Nanobody design against ribosomal protein bL12

The target is the large ribosomal subunit protein bL12 from Candidatus Tremblaya phenacola.

Target sequence: MQTKDELLKQIESMSVTELNELIEALAKRFNISSSLTNLKANVNTKGQKANDNLDSKEFKVVLTDVGNNKIAVIKIIREVSGLGLKESKDIVENVPKLIKKNLNKMQAEEVKAKIETVGAKANVE

Starting nanobody, numbered sequentially along the chain: QVQLQESGGGLVQAGGSLRLSCAGSGRFSSLNYAAWFRQAPGKEREFVSSIESDGGSTVYRDSVKGRFTIARDNAANAVYLQMNSLKPEDTAVYYCAAGNEWPNYDYWGQGTQVTVSS

In silico complex, binder last:
């Protein structure tokens, strides 16, 4: 019972500088928890640290209009998804259809842009 | 491994041009994809342009299409971004990236600042 109230009291008595340091320490601790997956990526890394917050993989790309170049769209789907020819053809024949999920925002924007380069349309969701 | 180094950034007036260069080391020319991204202060990093290793397939963000041109010189281990008709909204740190599994990029440079004044 006392622990929660004591913690709140300590936080309220902290200076802005001290509170900011606590927030940074907590963020560092969470980064340590996630670093197991980052260790594999970091073997070949460039030292980019700020990207961890921007690499949230919550976006997906949905094909909405195939346009006039079905073959080019099939190639893009196979490239981004690793799907076989039959699966990729099924997607282009049954729009709207999910192409890829678990992308970060930059990846989703690039995939959408590439699809639109060949005359198709896609949404980032 | 591969290391990337951007250059060519600076201060330029609106309507001006800059050419960014990305020098790669090691096996840079064997990577299938290279790209430029940018990040303005207080904003999320965003895709600008990408190019495949053969130089034939290029992709551009809509807001830069017709103004920016990406090029790749595998003999020089380099990727370039020619930026024309620059606008204040193009002000950002520009990052070079490269990788083999599109749209994933495993290697990143440290960035170069581009500032466009009105």
């Amino acid at each position: 019972m006392q622990t929660k109230d004591e913690l709140l009291k300590q936080i309220e008595s902290m200076s802005v500088t001290e509170l900011n340091e606590l927030i940074e320490a907590l963020a560092k601790r969470f980064n340590i928890s996630s670093s197991l997956t980052n260790l594999k990526a970091n073997v070949n890394t460039k030292g980019q640290k700020a990207n961890d917050n921007l690499d949230s993989k919550e976006f997906k790309v949905v094909l909405t209009d195939v346009g006039n170049n079905k073959i080019a769209v099939i190639k893009i789907i196979r490239e981004v998804s690793g799907l076989g020819l039959k699966e990729s053809k099924d997607i282009v024949e049954n729009v709207p259809k999910l192409i890829k999920k678990n992308l970060n925002k930059m990846q989703a924007e690039e995939v959408k842009a590439k699809i639109e380069t060949v005359g198709a349309k896609a949404n980032v969701e | 491994q591969v290391q990337l180094q951007e250059s060519g950034g600076g201060l330029v007036q609106a309507g001006g041009s800059l050419r960014l260069s990305c020098a790669g080391s090691g096996r840079f020319s064997s990577l299938n994809y290279a790209a430029w991204f940018r990040q303005a202060p207080g904003k999320e990093r965003e895709f600008v342009s990408s190019i495949e290793s053969d130089g034939g397939s290029t992709v551009y963000r809509d807001s830069v299409k017709g103004r920016f041109t990406i090029a790749r010189d595998n003999a020089a281990n380099a990727v370039y971004l020619q930026m024309n008709s620059l606008k204040p909204e193009d002000t950002a740190v520009y990052y070079c990236a490269a990788g083999n599994e599109w749209p994933n990029y495993d290697y990143w440079g440290q960035g170069t600042q581009v500032t466009v004044s009105s």

All structures and changes in binding described here are computed predictions, and none has been confirmed by measurement.

Trial 1 makes Y33E in CDR1 and P103L in CDR3. On this prediction, the pair would make binding much weaker than in the starting design, which remains the reference. There, the binder's Y33 hydrogen-bonds to target E79, and its P103 rests against target V80, Q107 and V111. The variant has no reliable pose, so its contacts are unknown. A glutamate would face E79 with a like charge, a plausible cause, though the leucine's share cannot be separated.

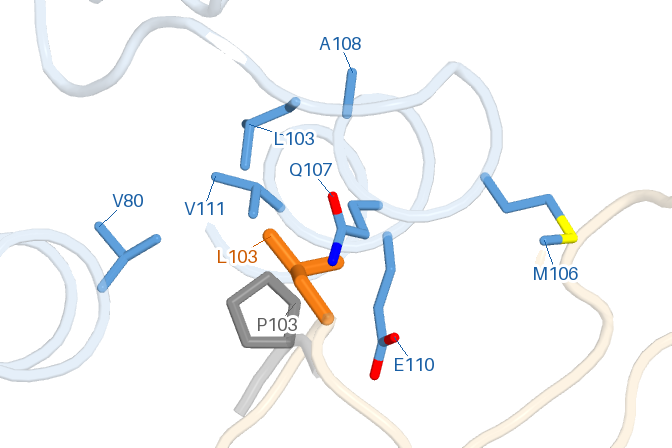
P103L near target V80, Q107 and V111, with the old side chain in gray, the new one in orange and target residues in blue. Each close-up shows one of several predicted models, with close polar atoms joined by dashes; only those that persist from model to model count as bonds in the text.

Trial 2 combines Y33F with S50D in CDR2. Scoring against the target places the variant far below the reference, and the model cannot position it with confidence. Both original residues hydrogen-bond to target glutamates, Y33 to E79 and S50 to E110. Phenylalanine lacks the hydroxyl for the first bond, and aspartate would probably repel the partner in the second.

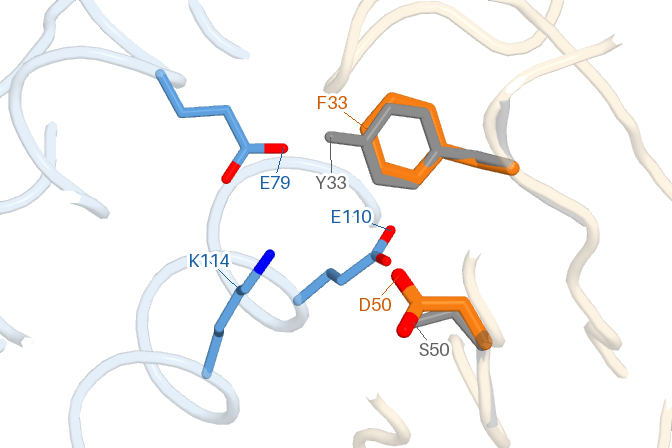
Y33F and S50D with target E79, E110 and K114.

Trial 3 changes CDR3 with W102R and D106W. The variant's predicted grip is far looser than before, with no dependable pose. The binder's W102 lies across target I76, E79, V80, E110, V111 and K114 and hydrogen-bonds to E110, while its D106 has no steady contact. Arginine may suit that partly hydrophobic patch poorly, or the new tryptophan may disturb the loop.

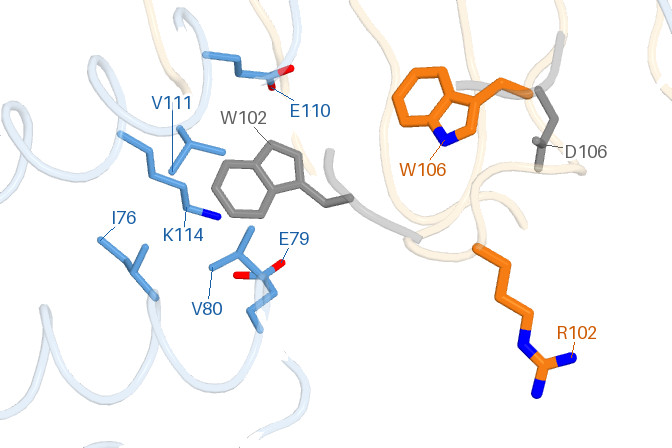
W102R and D106W with target residues including I76, V80, E110 and V111.

Trial 4 makes S50K, S57G and V59L, all in CDR2. The interface is predicted to bind much worse, and no convincing pose emerges. In the reference, S50 bonds to target E110, S57 grazes target K114, and V59 sits against target A113 and K114. Lysine complements E110 in charge, but it and leucine are both longer than the residues they replace, so crowding is one possible explanation.

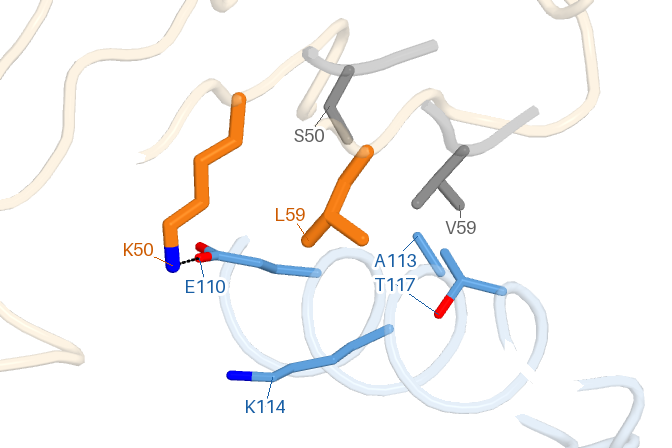
V59L and S50K with target E110, A113, K114 and T117.

Trial 5 pairs S57A with G99A in CDR3. On this prediction, the swaps would make binding stronger, and the variant becomes the reference. Neither alanine touches the target steadily, and position 57 gives up its faint contact with target K114. The gains appear elsewhere, as the binder's Y33 adds a hydrogen bond to K114 and the backbone of its P103 adds one to target Q107. Replacing a flexible glycine may steady CDR3, but neither swap is tested alone.

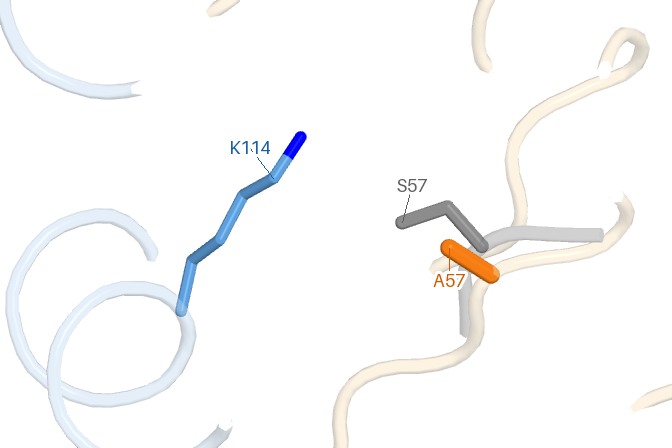
S57A beside target K114.

Trial 6 tries E52M in CDR2 with P103L. Scoring places the variant about level with the reference, which stays. The binder's E52 had a salt bridge to target K114 but also sat near the like-charged target E79, and methionine keeps neither interaction. The new leucine retains the backbone bond to target Q107 and the contact with V111, leaves V80, and reaches K100 and E110. The pose shifts, and Y33 loses its contacts with E79 and K114, so gains and losses may cancel. Leucine is evidently tolerated here, which points toward Y33E as the trouble in trial 1.

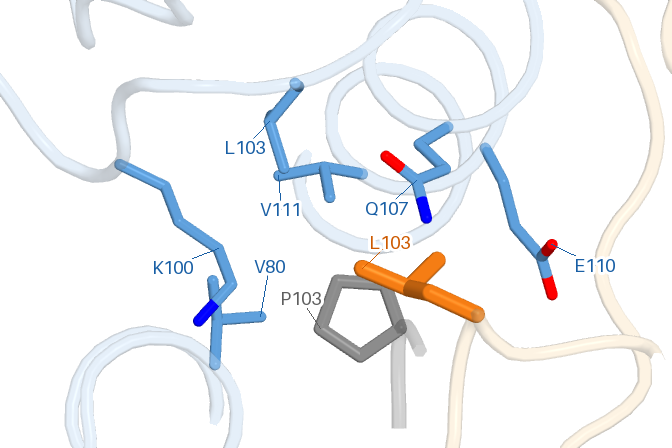
P103L among target V80, K100, Q107, E110 and V111.

Trial 7 makes S29G and S30E in CDR1 and S53L in CDR2. The modelled grip is about as tight as before, and the reference is unchanged. None of these positions holds a steady target contact before or after, which fits the outcome. The pose does move, and the binder's E52 loses its salt bridge to target K114 at no clear net cost.

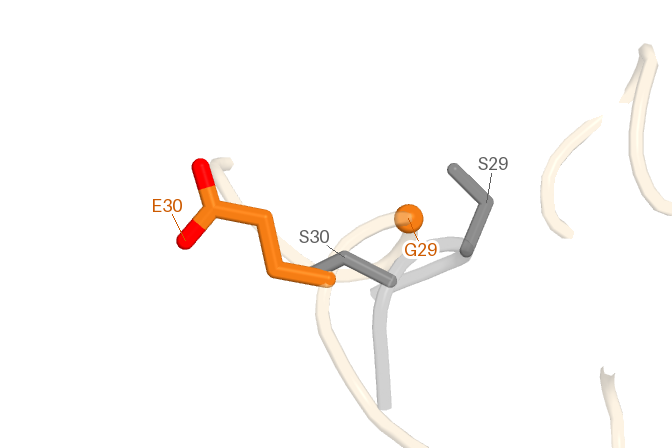
S29G and S30E, with no target residue close enough to be drawn.

Trial 8 combines E52R with P103L. The interface is predicted to bind better, and both swaps enter the reference. The leucine makes the same contacts as in trial 6, the pose again shifts, and Y33 again lets go of target E79 and K114. The binder's framework E46 also comes near target E109, a like charge. Only position 52 distinguishes this variant from trial 6, so arginine accounts for the advantage over methionine. It has no steady contact, however, so the contacts do not explain the gain. Longer-range attraction to the acidic surface around E79 is a reasonable guess.

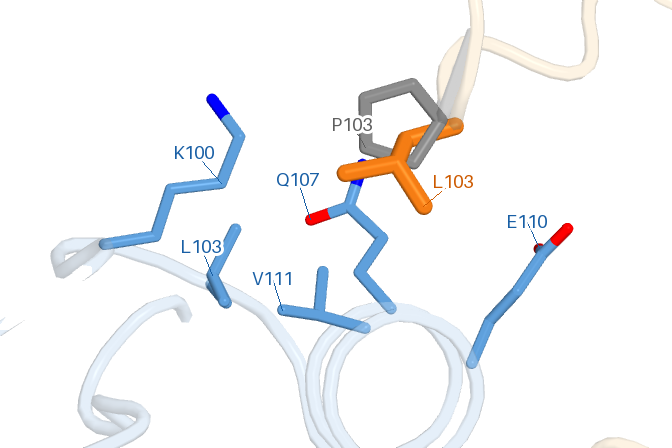
P103L with target K100, Q107, E110 and V111.

Trial 9 makes S53L, W102A and D106N. On this prediction, the three would make binding stronger, and they are carried forward. The binder's W102 had covered target V80, E110, V111 and K114 and bonded to E110, whereas alanine touches only E79. Positions 53 and 106 still have no steady contact. In the shifted pose, Y33 again packs against and hydrogen-bonds to target E79, and R52 forms a salt bridge with it. Removing the bulky ring may let them close on E79, although no swap here is isolated. Loss of the tryptophan alone therefore seems an unlikely explanation for trial 3.

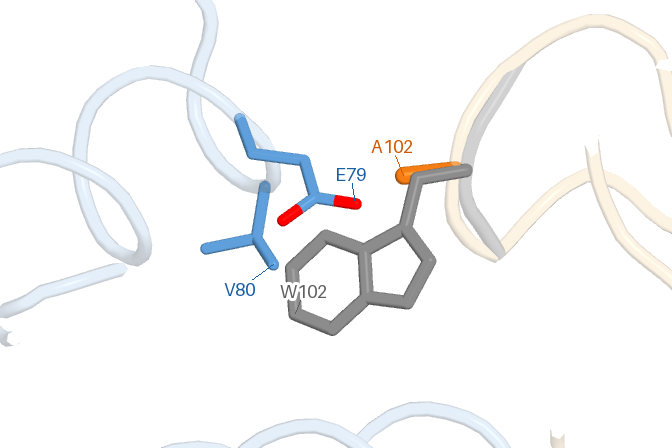
W102A with target E79 and V80.

Trial 10 pairs V59D with L103T. Scoring puts the variant far below the reference, without a trustworthy pose. The binder's V59 had packed against target A113 and K114, and its L103 against target V80, K100, E110 and V111. Both swaps put polar groups into these packing sites, and even with K114 nearby, aspartate may be costly to bury.

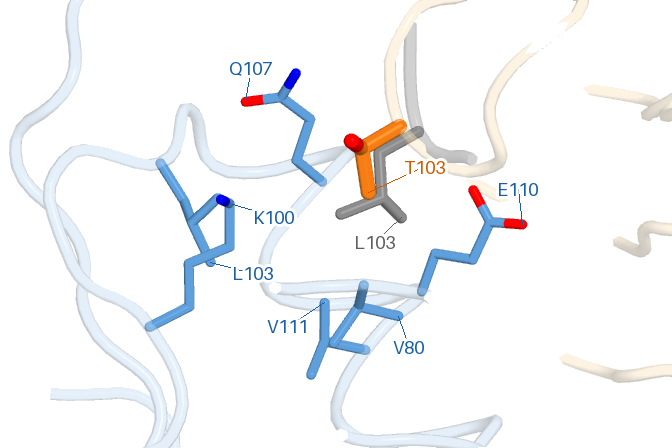
L103T with target residues including V80, K100, E110 and V111.

Trial 11 makes Y33I and, in CDR2, T58N. The predicted grip is much looser than before. Position 58 only brushes target T117 with either side chain. Isoleucine cannot make the tyrosine's hydrogen bond to target E79, and it merely skims E79, E110 and K114. The pose shifts, and the binder's S50 loses its bond to E110 as well. The contacts implicate Y33I more than its partner and suggest that the tyrosine helps hold S50 in place against the target.

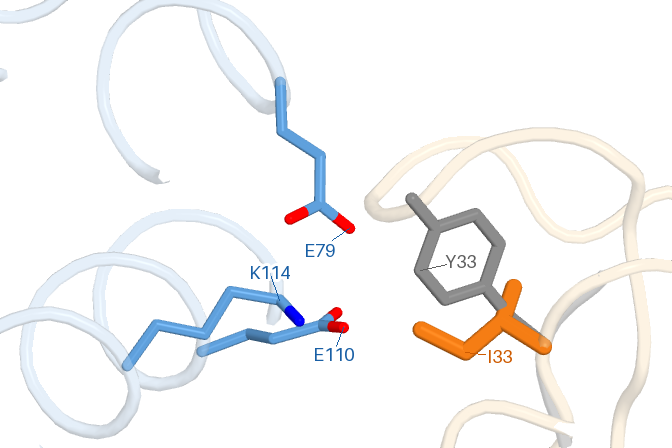
Y33I with target E79, E110 and K114.

Trial 12 combines Y33L, S50N and, in CDR3, Y105R. The interface is computed to bind much worse, and its geometry is uncertain. The swaps remove three hydroxyl-bearing side chains at once: Y33 bonded to target E79, and S50 and Y105 bonded to target E110, with both rings also packing on their partners. Asparagine and arginine can donate hydrogen bonds, but perhaps not at the distances required.

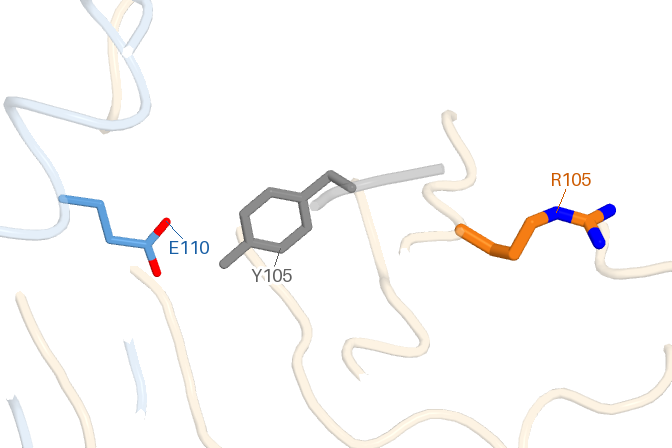
Y105R beside target E110.

Trial 13 makes S50Y, T58Q and V59Y. On this prediction, binding would be far weaker, and the model settles on no pose. The binder's T58 had only a slight contact with target T117, but S50 and V59 lay directly against the target helix bearing E110, A113 and K114. Two aromatic rings probably need more room than that spot offers, even though tyrosine keeps a hydroxyl at position 50.

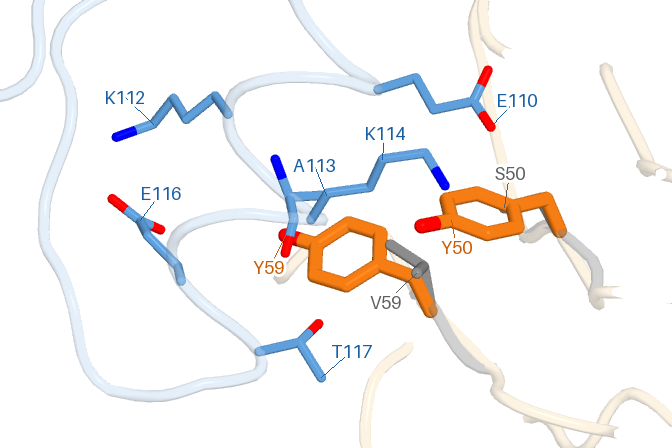
V59Y and S50Y with target residues including E110, A113, K114 and T117.

Trial 14 tries S50R with V59W. Scoring places the pair far below the reference, again with no reliable pose. Arginine could in principle replace the serine's bond to target E110 with a salt bridge, and tryptophan offers target A113 and K114 more surface than valine does. As in trials 4 and 13, the added bulk may instead keep the two surfaces apart.

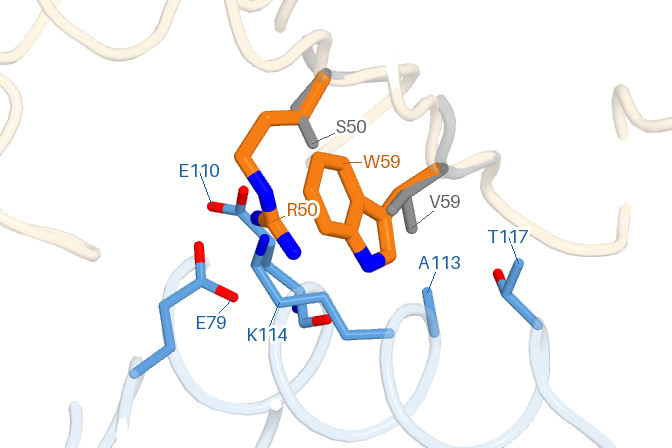
V59W and S50R with target E79, E110, A113, K114 and T117.

Trial 15 makes Y33H, V59N and L103F. The expected grip is far looser than before, and the variant cannot be placed with confidence. Histidine may be too short to reach target E79 as tyrosine does, asparagine brings polarity to the contact with target A113, and phenylalanine may fit less well than leucine against target V80 and V111. Any of these could contribute.

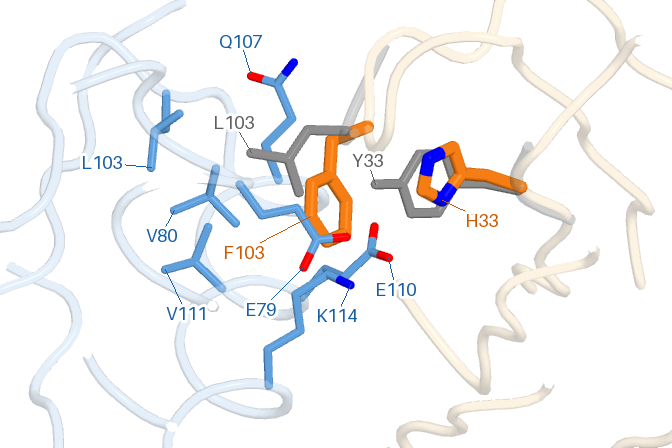
L103F and Y33H with target residues including E79, V80, E110 and V111.

The best design is the one from trial 9, carrying E52R, S53L, S57A, G99A, W102A, P103L and D106N. It is predicted to bind far better than the start, and its interface is modelled with confidence.

Final sequence: QVQLQESGGGLVQAGGSLRLSCAGSGRFSSLNYAAWFRQAPGKEREFVSSIRLDGGATVYRDSVKGRFTIARDNAANAVYLQMNSLKPEDTAVYYCAAANEALNYNYWGQGTQVTVSS

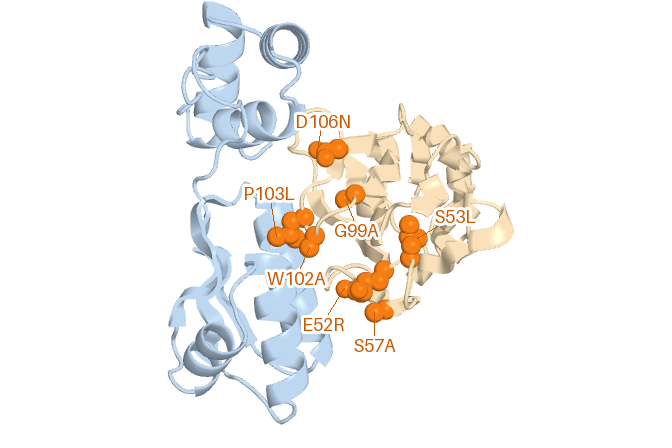
The final complex, with the target in pale blue, the binder in pale orange and side chains that differ from the start as orange spheres.

The predictions favor a binder that engages two glutamates on the target's helices. Target E79 takes a hydrogen bond from Y33 and a salt bridge from R52, with a small A102 alongside, while target E110 takes hydrogen bonds from S50 and Y105. Around them, aliphatic side chains fit well: the binder's L103 lies against target V80 and V111 and bonds through its backbone to Q107, and the compact V59 sits against target A113 and K114.

The framework supplies further contacts, none tested by a swap. The binder's F37, R45 and W108 pack on target M106, its F47 lies on target E109, E110 and A113, and its E44 and R61 form salt bridges with target K105 and E109, respectively. Like charges remain between binder E46 and target E109, and between binder D62 and target E116.

The predictions argue against acidic residues facing E79 or E110, bulky ones at binder positions 50 and 59, and polar ones at 59 and 103. Every variant that replaces Y33, S50 or V59 is predicted to bind far worse. Each also carries other swaps, so the individual blame is inferred, but the predictions consistently favor keeping all three.